# Editing a nanobody against an IS200-like transposase

The target was a bacterial protein containing a transposase IS200-like domain. Its binding site combined an exposed β-strand with helices on either side and neighbouring loops.

Target sequence: MPGTYSQILLHIVYSTKHREPWITDDIAERLYSYIGGIVRAEGGSLYSIGGIEDHVHLYLRWKPGTAVSDLMRTVKARSSLWIHNTFPHMAAFAWQEGYSVFSVSKSQEDAVKRYIATQAEHHQKGDFKSELLRLLRAHGVEFEERYVFD

Starting nanobody: QVQLQESGGGLVQAGGSLRLSCAASGRTSSRFTMGWFRQAPGKEREFVTAIFGSGGLTNYADSVKGRFTISRDNAKNTAYLQMNSLKPEDTAVYYCAGISGFVSVFDGFYRYWGQGTQVTVSS

Predicted complex (target, then binder):
Amino acid sequence: MPGTYSQILLHIVYSTKHREPWITDDIAERLYSYIGGIVRAEGGSLYSIGGIEDHVHLYLRWKPGTAVSDLMRTVKARSSLWIHNTFPHMAAFAWQEGYSVFSVSKSQEDAVKRYIATQAEHHQKGDFKSELLRLLRAHGVEFEERYVFD
Amino acid sequence: QVQLQESGGGLVQAGGSLRLSCAASGRTSSRFTMGWFRQAPGKEREFVTAIFGSGGLTNYADSVKGRFTISRDNAKNTAYLQMNSLKPEDTAVYYCAGISGFVSVFDGFYRYWGQGTQVTVSS
Repeated sequence: MPGTYSQILLHIVYSTKHREPWITDDIAERLYSYIGGIVRAEGGSLYSIGGIEDHVHLYLRWKPGTAVSDLMRTVKARSSLWIHNTFPHMAAFAWQEGYSVFSVSKSQEDAVKRYIATQAEHHQKGDFKSELLRLLRAHGVEFEERYVFD
Repeated sequence: QVQLQESGGGLVQAGGSLRLSCAASGRTSSRFTMGWFRQAPGKEREFVTAIFGSGGLTNYADSVKGRFTISRDNAKNTAYLQMNSLKPEDTAVYYCAGISGFVSVFDGFYRYWGQGTQVTVSS
């Protein structure tokens, strides 16, 4: 459309149900590839994906006419079904309800990239809870702690 | 720690091909990503391509899609960048980069860096 310009940059974080460490080394590559395919099919551009065994970080450009909730519903539903169909021993796999999403200005990209890289290399298991609470507070998001990790 | 060493750079005519290698030494994980960035004189370093883990997840900059292919030899812990249909605008220093647990287009995610190898494409 002439004269219409946008850049919607999102940092999305979500975990497995109960933070179970389902995303082991042997499935991570295929799972991340599958999620990337869903993001592209829904019209997004995936810039970064990673995490450890109990959660996923996405950094992506999104489009202005479609809800982020529609994307995340599709990502969770299709990746969960794919996991169940591909890995019979993971029949109990589930994502946690909900997700966190943060808008990222172009000027804040370096700080977000540094945070994600630090999580990947030095993150201890169990630290995700305190890191997510810090992100929520830093972005001014209202929440009740008891529901964040449901 | 991990050390990365690039090789295979050089001078090539436009339309030609070149293959870069990046050998990783030290401890890497099954979630280790190797990627390529490039920097032309006077420009910011830009993403070219990356390969995650054993090689099933790759990402390419739009400017190189269809011309460049990244692959990996896990036994040698070495990534390869096959560059076909080279153009003068591909002229740059090419850097290998590495990180565990993520694949990213952003250079700030990568902890380990090679020294760079010059690729020059003449018309």

All structures and binding outcomes here were predicted by a model; nothing was measured experimentally. Numbering runs sequentially along each chain, not by an antibody scheme, and residues belong to the nanobody unless marked as the target's.

In the starting design, the first lead, CDR3 lay along the strand, with V103 and V105 making backbone hydrogen bonds to target I49 and Y47. CDR2 met the helix bearing target E29, Y32 and S33, while R31 in CDR1 formed a salt bridge with target D25.

## F102W + V103F

F102W + V103F gave a predicted gain and became the current lead. In CDR3, W102 retained the packing against target I49, G50, H57 and I116, though not A120. F103 kept valine's backbone bond to target I49. The larger indole may have filled this mostly nonpolar patch better, but neither edit was tested alone.

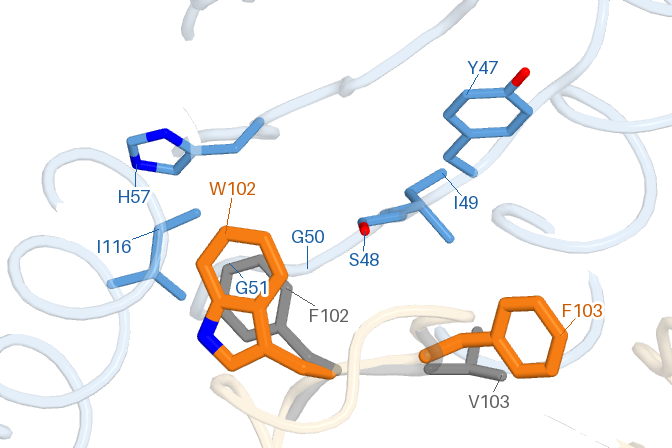
F102W + V103F near target I49, H57 and I116, with old side chains gray, new ones orange and target residues blue. The close-ups each come from a single predicted structure, whose polar contacts are dashed; the description keeps to bonds found in a majority of the models.

## F103T + F106Y + F109M

F103T + F106Y + F109M brought a predicted loss and was set aside. T103 preserved the backbone bond, and Y106 added a hydrogen bond to target E109. M109 kept target I116 and reached A117, but gave up target S48 and K113. Losing aromatic bulk may have outweighed the new bond.

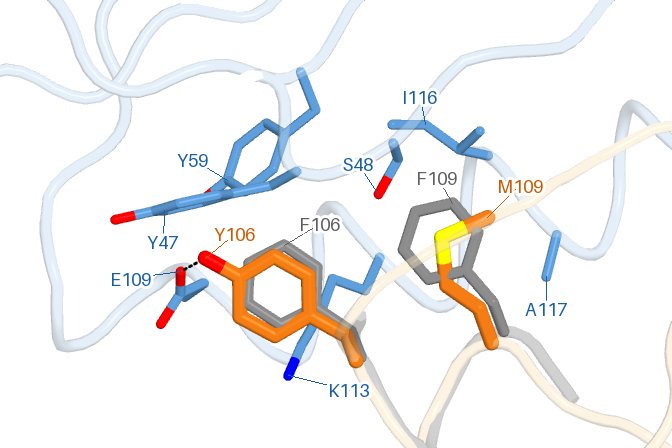
F106Y + F109M beside target Y47, E109, K113 and I116.

## S30T + S104P + F109Y

With S30T + S104P + F109Y, the predicted loss was large, and the current lead stayed. The mutant could not be placed reliably. Previously, S30 had grazed target D25, S104 had hydrogen-bonded to target S48, and F109 had rested against target S48, K113 and I116. Proline lacks a hydroxyl and constrains the backbone, so it may have disrupted the strand pairing.

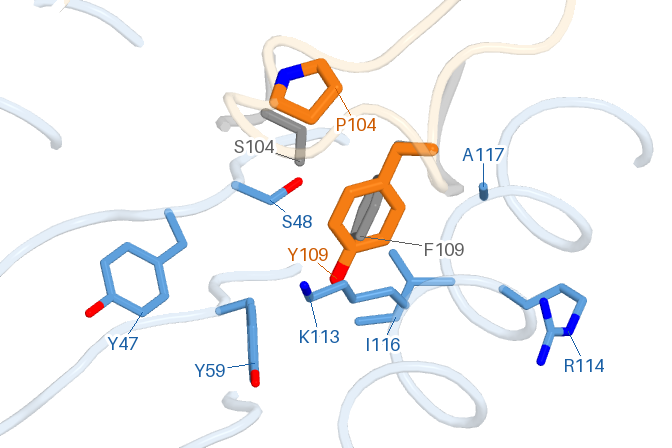
S104P + F109Y with target S48, K113 and I116.

## I99T + G101R

I99T + G101R left predicted binding about unchanged and was not kept. Neither residue at 99 held a steady contact. G101 had only skimmed the surface around target G51, whereas R101 lay against target H123. Elsewhere, CDR2 lost backbone bonds to target E29, possibly offsetting that addition.

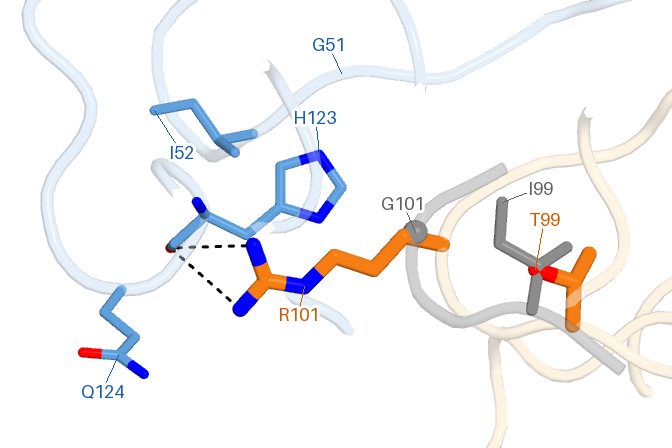
I99T + G101R near target G51, I52 and H123.

## R31I + L57F + G101R

R31I + L57F + G101R produced a predicted gain, and all three edits were carried forward. The pose shifted. I31 made no steady contact, while R101 took over R31's salt bridge to target D25 and its bonds to the backbone of target I23 and G51, adding one to target I52. In CDR2, where leucine had made little contact, F57 settled against target S33, G36, G37, R40 and L46.

Helix glycines leave a flat surface suited to a ring. Removing R31 probably also freed the loop site for R101, which would explain why G101R had behaved differently before.

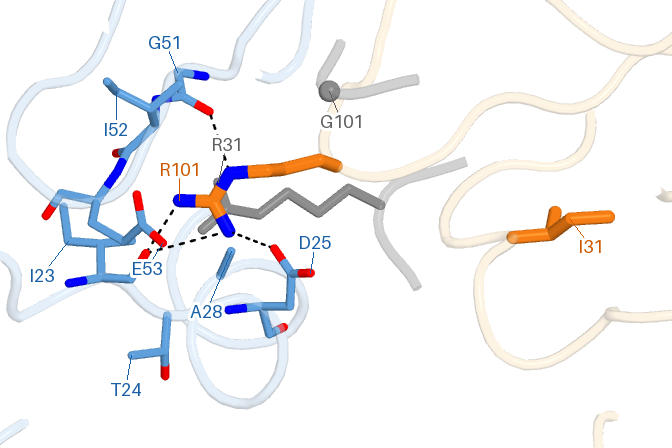
R31I + G101R around target I23, D25, G51 and I52.

## F52Y + S54L

F52Y + S54L led to a large predicted loss and was dropped. In CDR2, F52 had covered target E29, Y32 and S33; tyrosine retained only the last. L54, like serine before it, hardly engaged the target, and G53 lost its backbone bond to target E29. The added bulk may have unseated the loop from the helix.

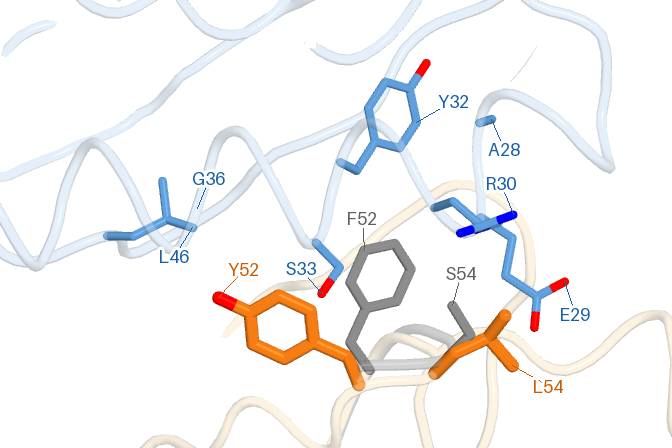
F52Y + S54L beside target E29, Y32 and S33.

## F52M + G108E

For F52M + G108E, the result was a predicted gain, making it the current lead. M52 kept target Y32 and S33 but released E29, whose contacts now included a side-chain hydrogen bond from the nanobody's S54. In CDR3, E108 replaced a nearly contactless glycine and formed a salt bridge with target K113, despite the like charge of target D110 nearby. Methionine's flexibility, the charge pair or both could have helped.

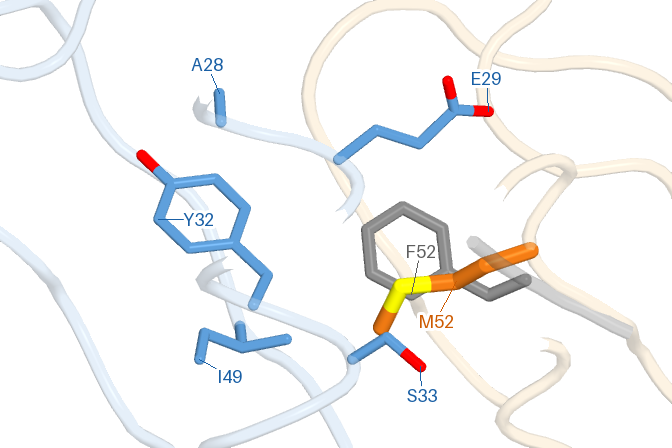
F52M among target E29, Y32 and S33.

## S54A + G56D + N59R

S54A + G56D + N59R made little predicted difference, so the current lead stood. A54 lost serine's contacts with target E29 and R30, and D56, like glycine, only brushed target S33. R59 kept asparagine's bond to the backbone of target L46 and added packing against target Y47. The S54 contacts therefore seemed dispensable, or were compensated.

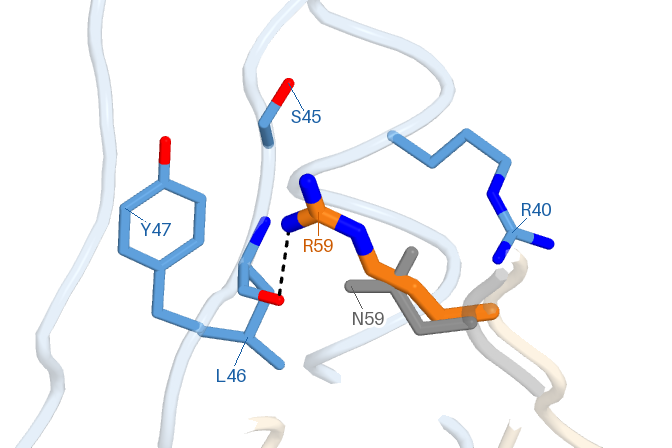
N59R near target R40, L46 and Y47.

## G56Q + F57Y + F109L

G56Q + F57Y + F109L was discarded after a large predicted loss. No dependable pose emerged to explain it. G56 had scarcely met the target, but F57 had fitted against target G36 and G37, and F109 against target S48, I116 and A117. Altering both ring contacts may have loosened the grip on both helices.

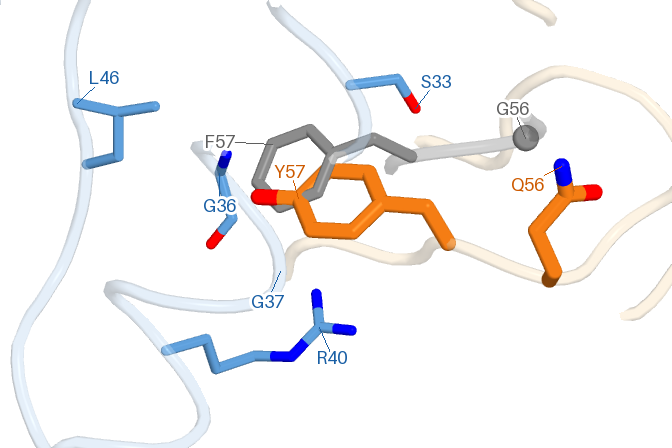
G56Q + F57Y with target S33, G36, G37 and R40.

## R101G + S104L

R101G + S104L showed a large predicted loss and was not adopted. Its placement was uncertain. The edits removed both the arginine paired with target D25 and the hydroxyl bonded to target S48, and either removal could have been costly.

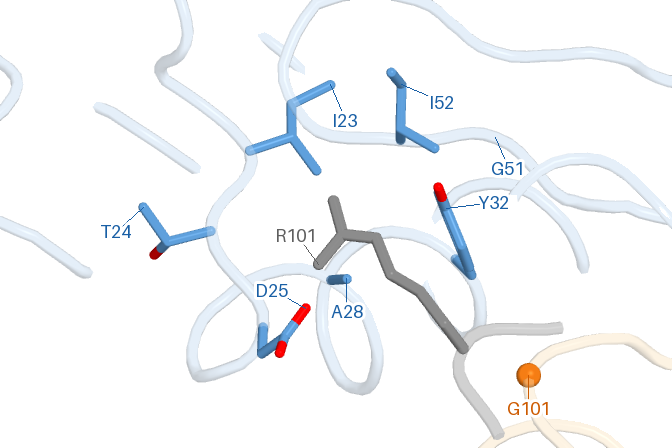
R101G beside target I23, D25 and G51.

## N59Q + E108D

N59Q + E108D was predicted to be roughly neutral, leaving the current lead in place. Q59 still bonded to the backbone of target L46 and also reached target S45. D108 kept the salt bridge to target K113 and added one to target R114. Such polar contacts compete with water, which may explain their small net value.

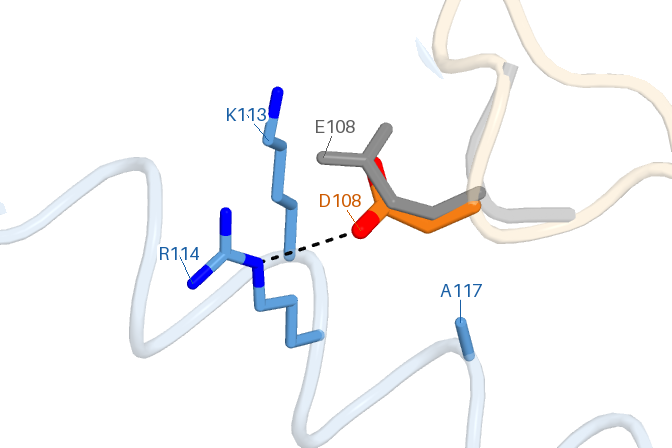
E108D near target K113 and R114.

## F57L + R101G

F57L + R101G incurred a large predicted loss and went no further. The model found no trustworthy pose. Both edits restored starting residues, removing the ring beside target G36 and the arginine beside target D25. Earlier leads had tolerated L57 and G101, but they still carried R31, suggesting that the loop site needed an arginine from one position or the other.

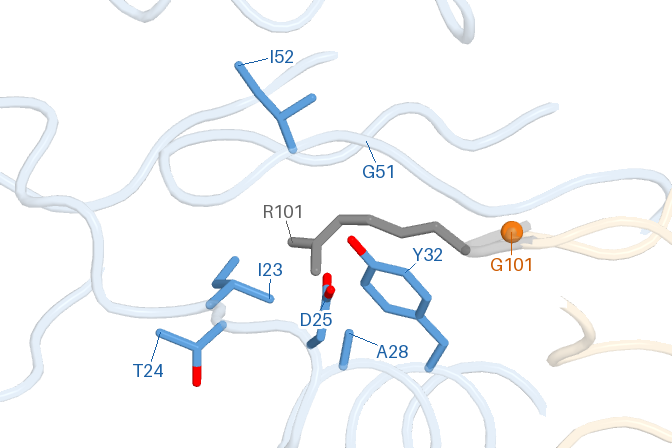
R101G, overlaid on the earlier design's pose, near target D25, G51 and I52.

## F32H + S104G

From F32H + S104G came a large predicted loss, and the current lead was retained. In CDR1, F32 had leaned on target A28, E29 and Y32; histidine instead met target D25 and E29. G104 lost serine's hydrogen bond and packing with target S48. Reduced nonpolar contact and a floppier CDR3 were both plausible causes.

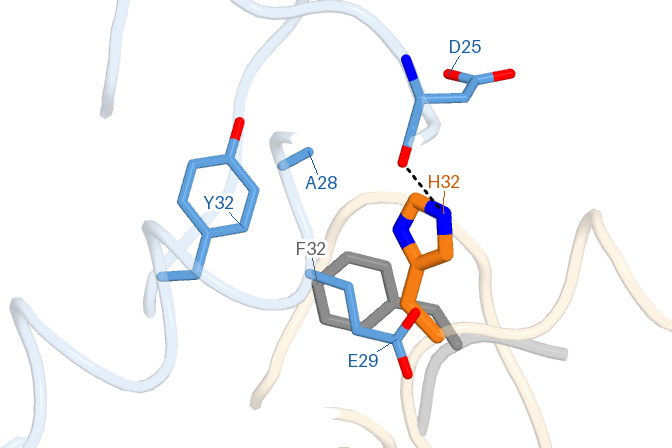
F32H among target D25, A28, E29 and Y32.

## F103Y + V105Y + F109S

F103Y + V105Y + F109S registered a predicted loss and was left behind. Both tyrosines maintained the backbone pairing, and Y103 added packing against target Y47 and I49. S109, however, lost target S48 and barely reached target I116 and A117. Extra bulk along the strand apparently could not replace the F109 ring.

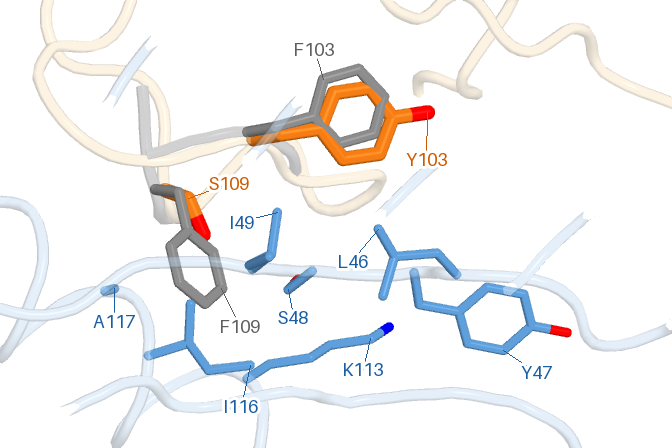
F103Y + F109S beside target Y47, I49, I116 and A117.

## M52A + F57S + R101G

M52A + F57S + R101G resulted in a large predicted loss and was not retained. Its contacts could not be assigned confidently. The smaller residues presumably sacrificed M52's packing against target Y32 and S33, F57's fit on the same helix, and R101's bonds around target D25.

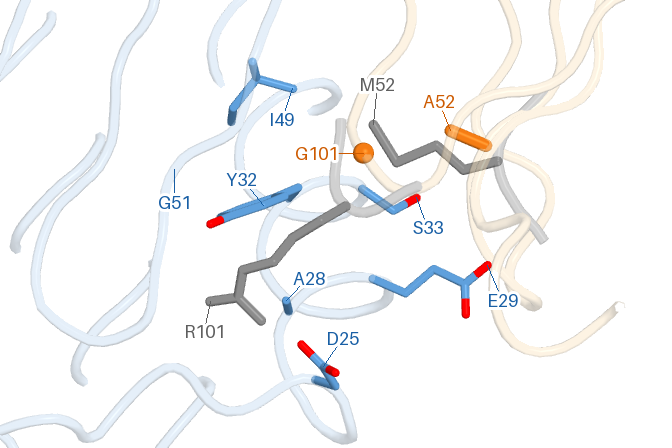
M52A + R101G, overlaid on the earlier design's pose, near target D25, Y32 and S33.

## The final design

The best design carried R31I + F52M + L57F + G101R + F102W + V103F + G108E, a large predicted gain over the start, and its interface was modelled with confidence.

Final sequence: QVQLQESGGGLVQAGGSLRLSCAASGRTSSIFTMGWFRQAPGKEREFVTAIMGSGGFTNYADSVKGRFTISRDNAKNTAYLQMNSLKPEDTAVYYCAGISRWFSVFDEFYRYWGQGTQVTVSS

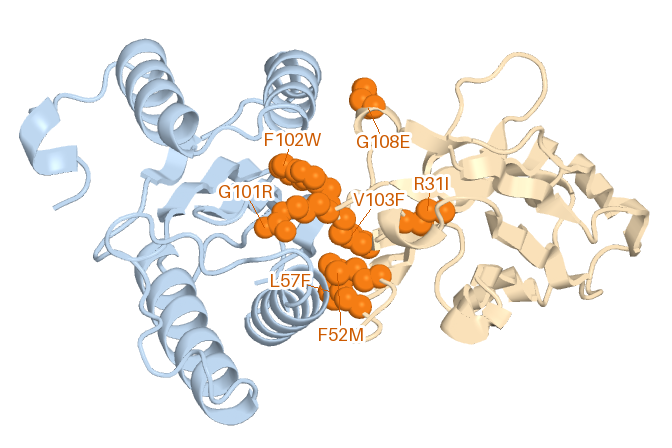
The final complex, with the target pale blue, the nanobody pale orange and side chains that differ from the start as orange spheres.

## What this target wants

Because edits always came in groups, individual preferences remained inferences. The predictions favored a CDR3 paired with target I49 and Y47 through the backbone of positions 103 and 105, with serine at 104 and aromatic residues at 102, 106 and 109. They also favored an arginine reaching target D25 and the nearby loop backbone, supplied in the best design by position 101.

Against the helix bearing target Y32, the favored side chains were nonpolar: F32, M52 and F57. Either acidic residue at 108 suited target K113, and position 59 accepted several polar side chains.

The predictions argued against leaving the loop site without an arginine, or replacing S104, F109 or, once installed, F57. Every mutant that did so showed a predicted loss, even when it added contacts elsewhere.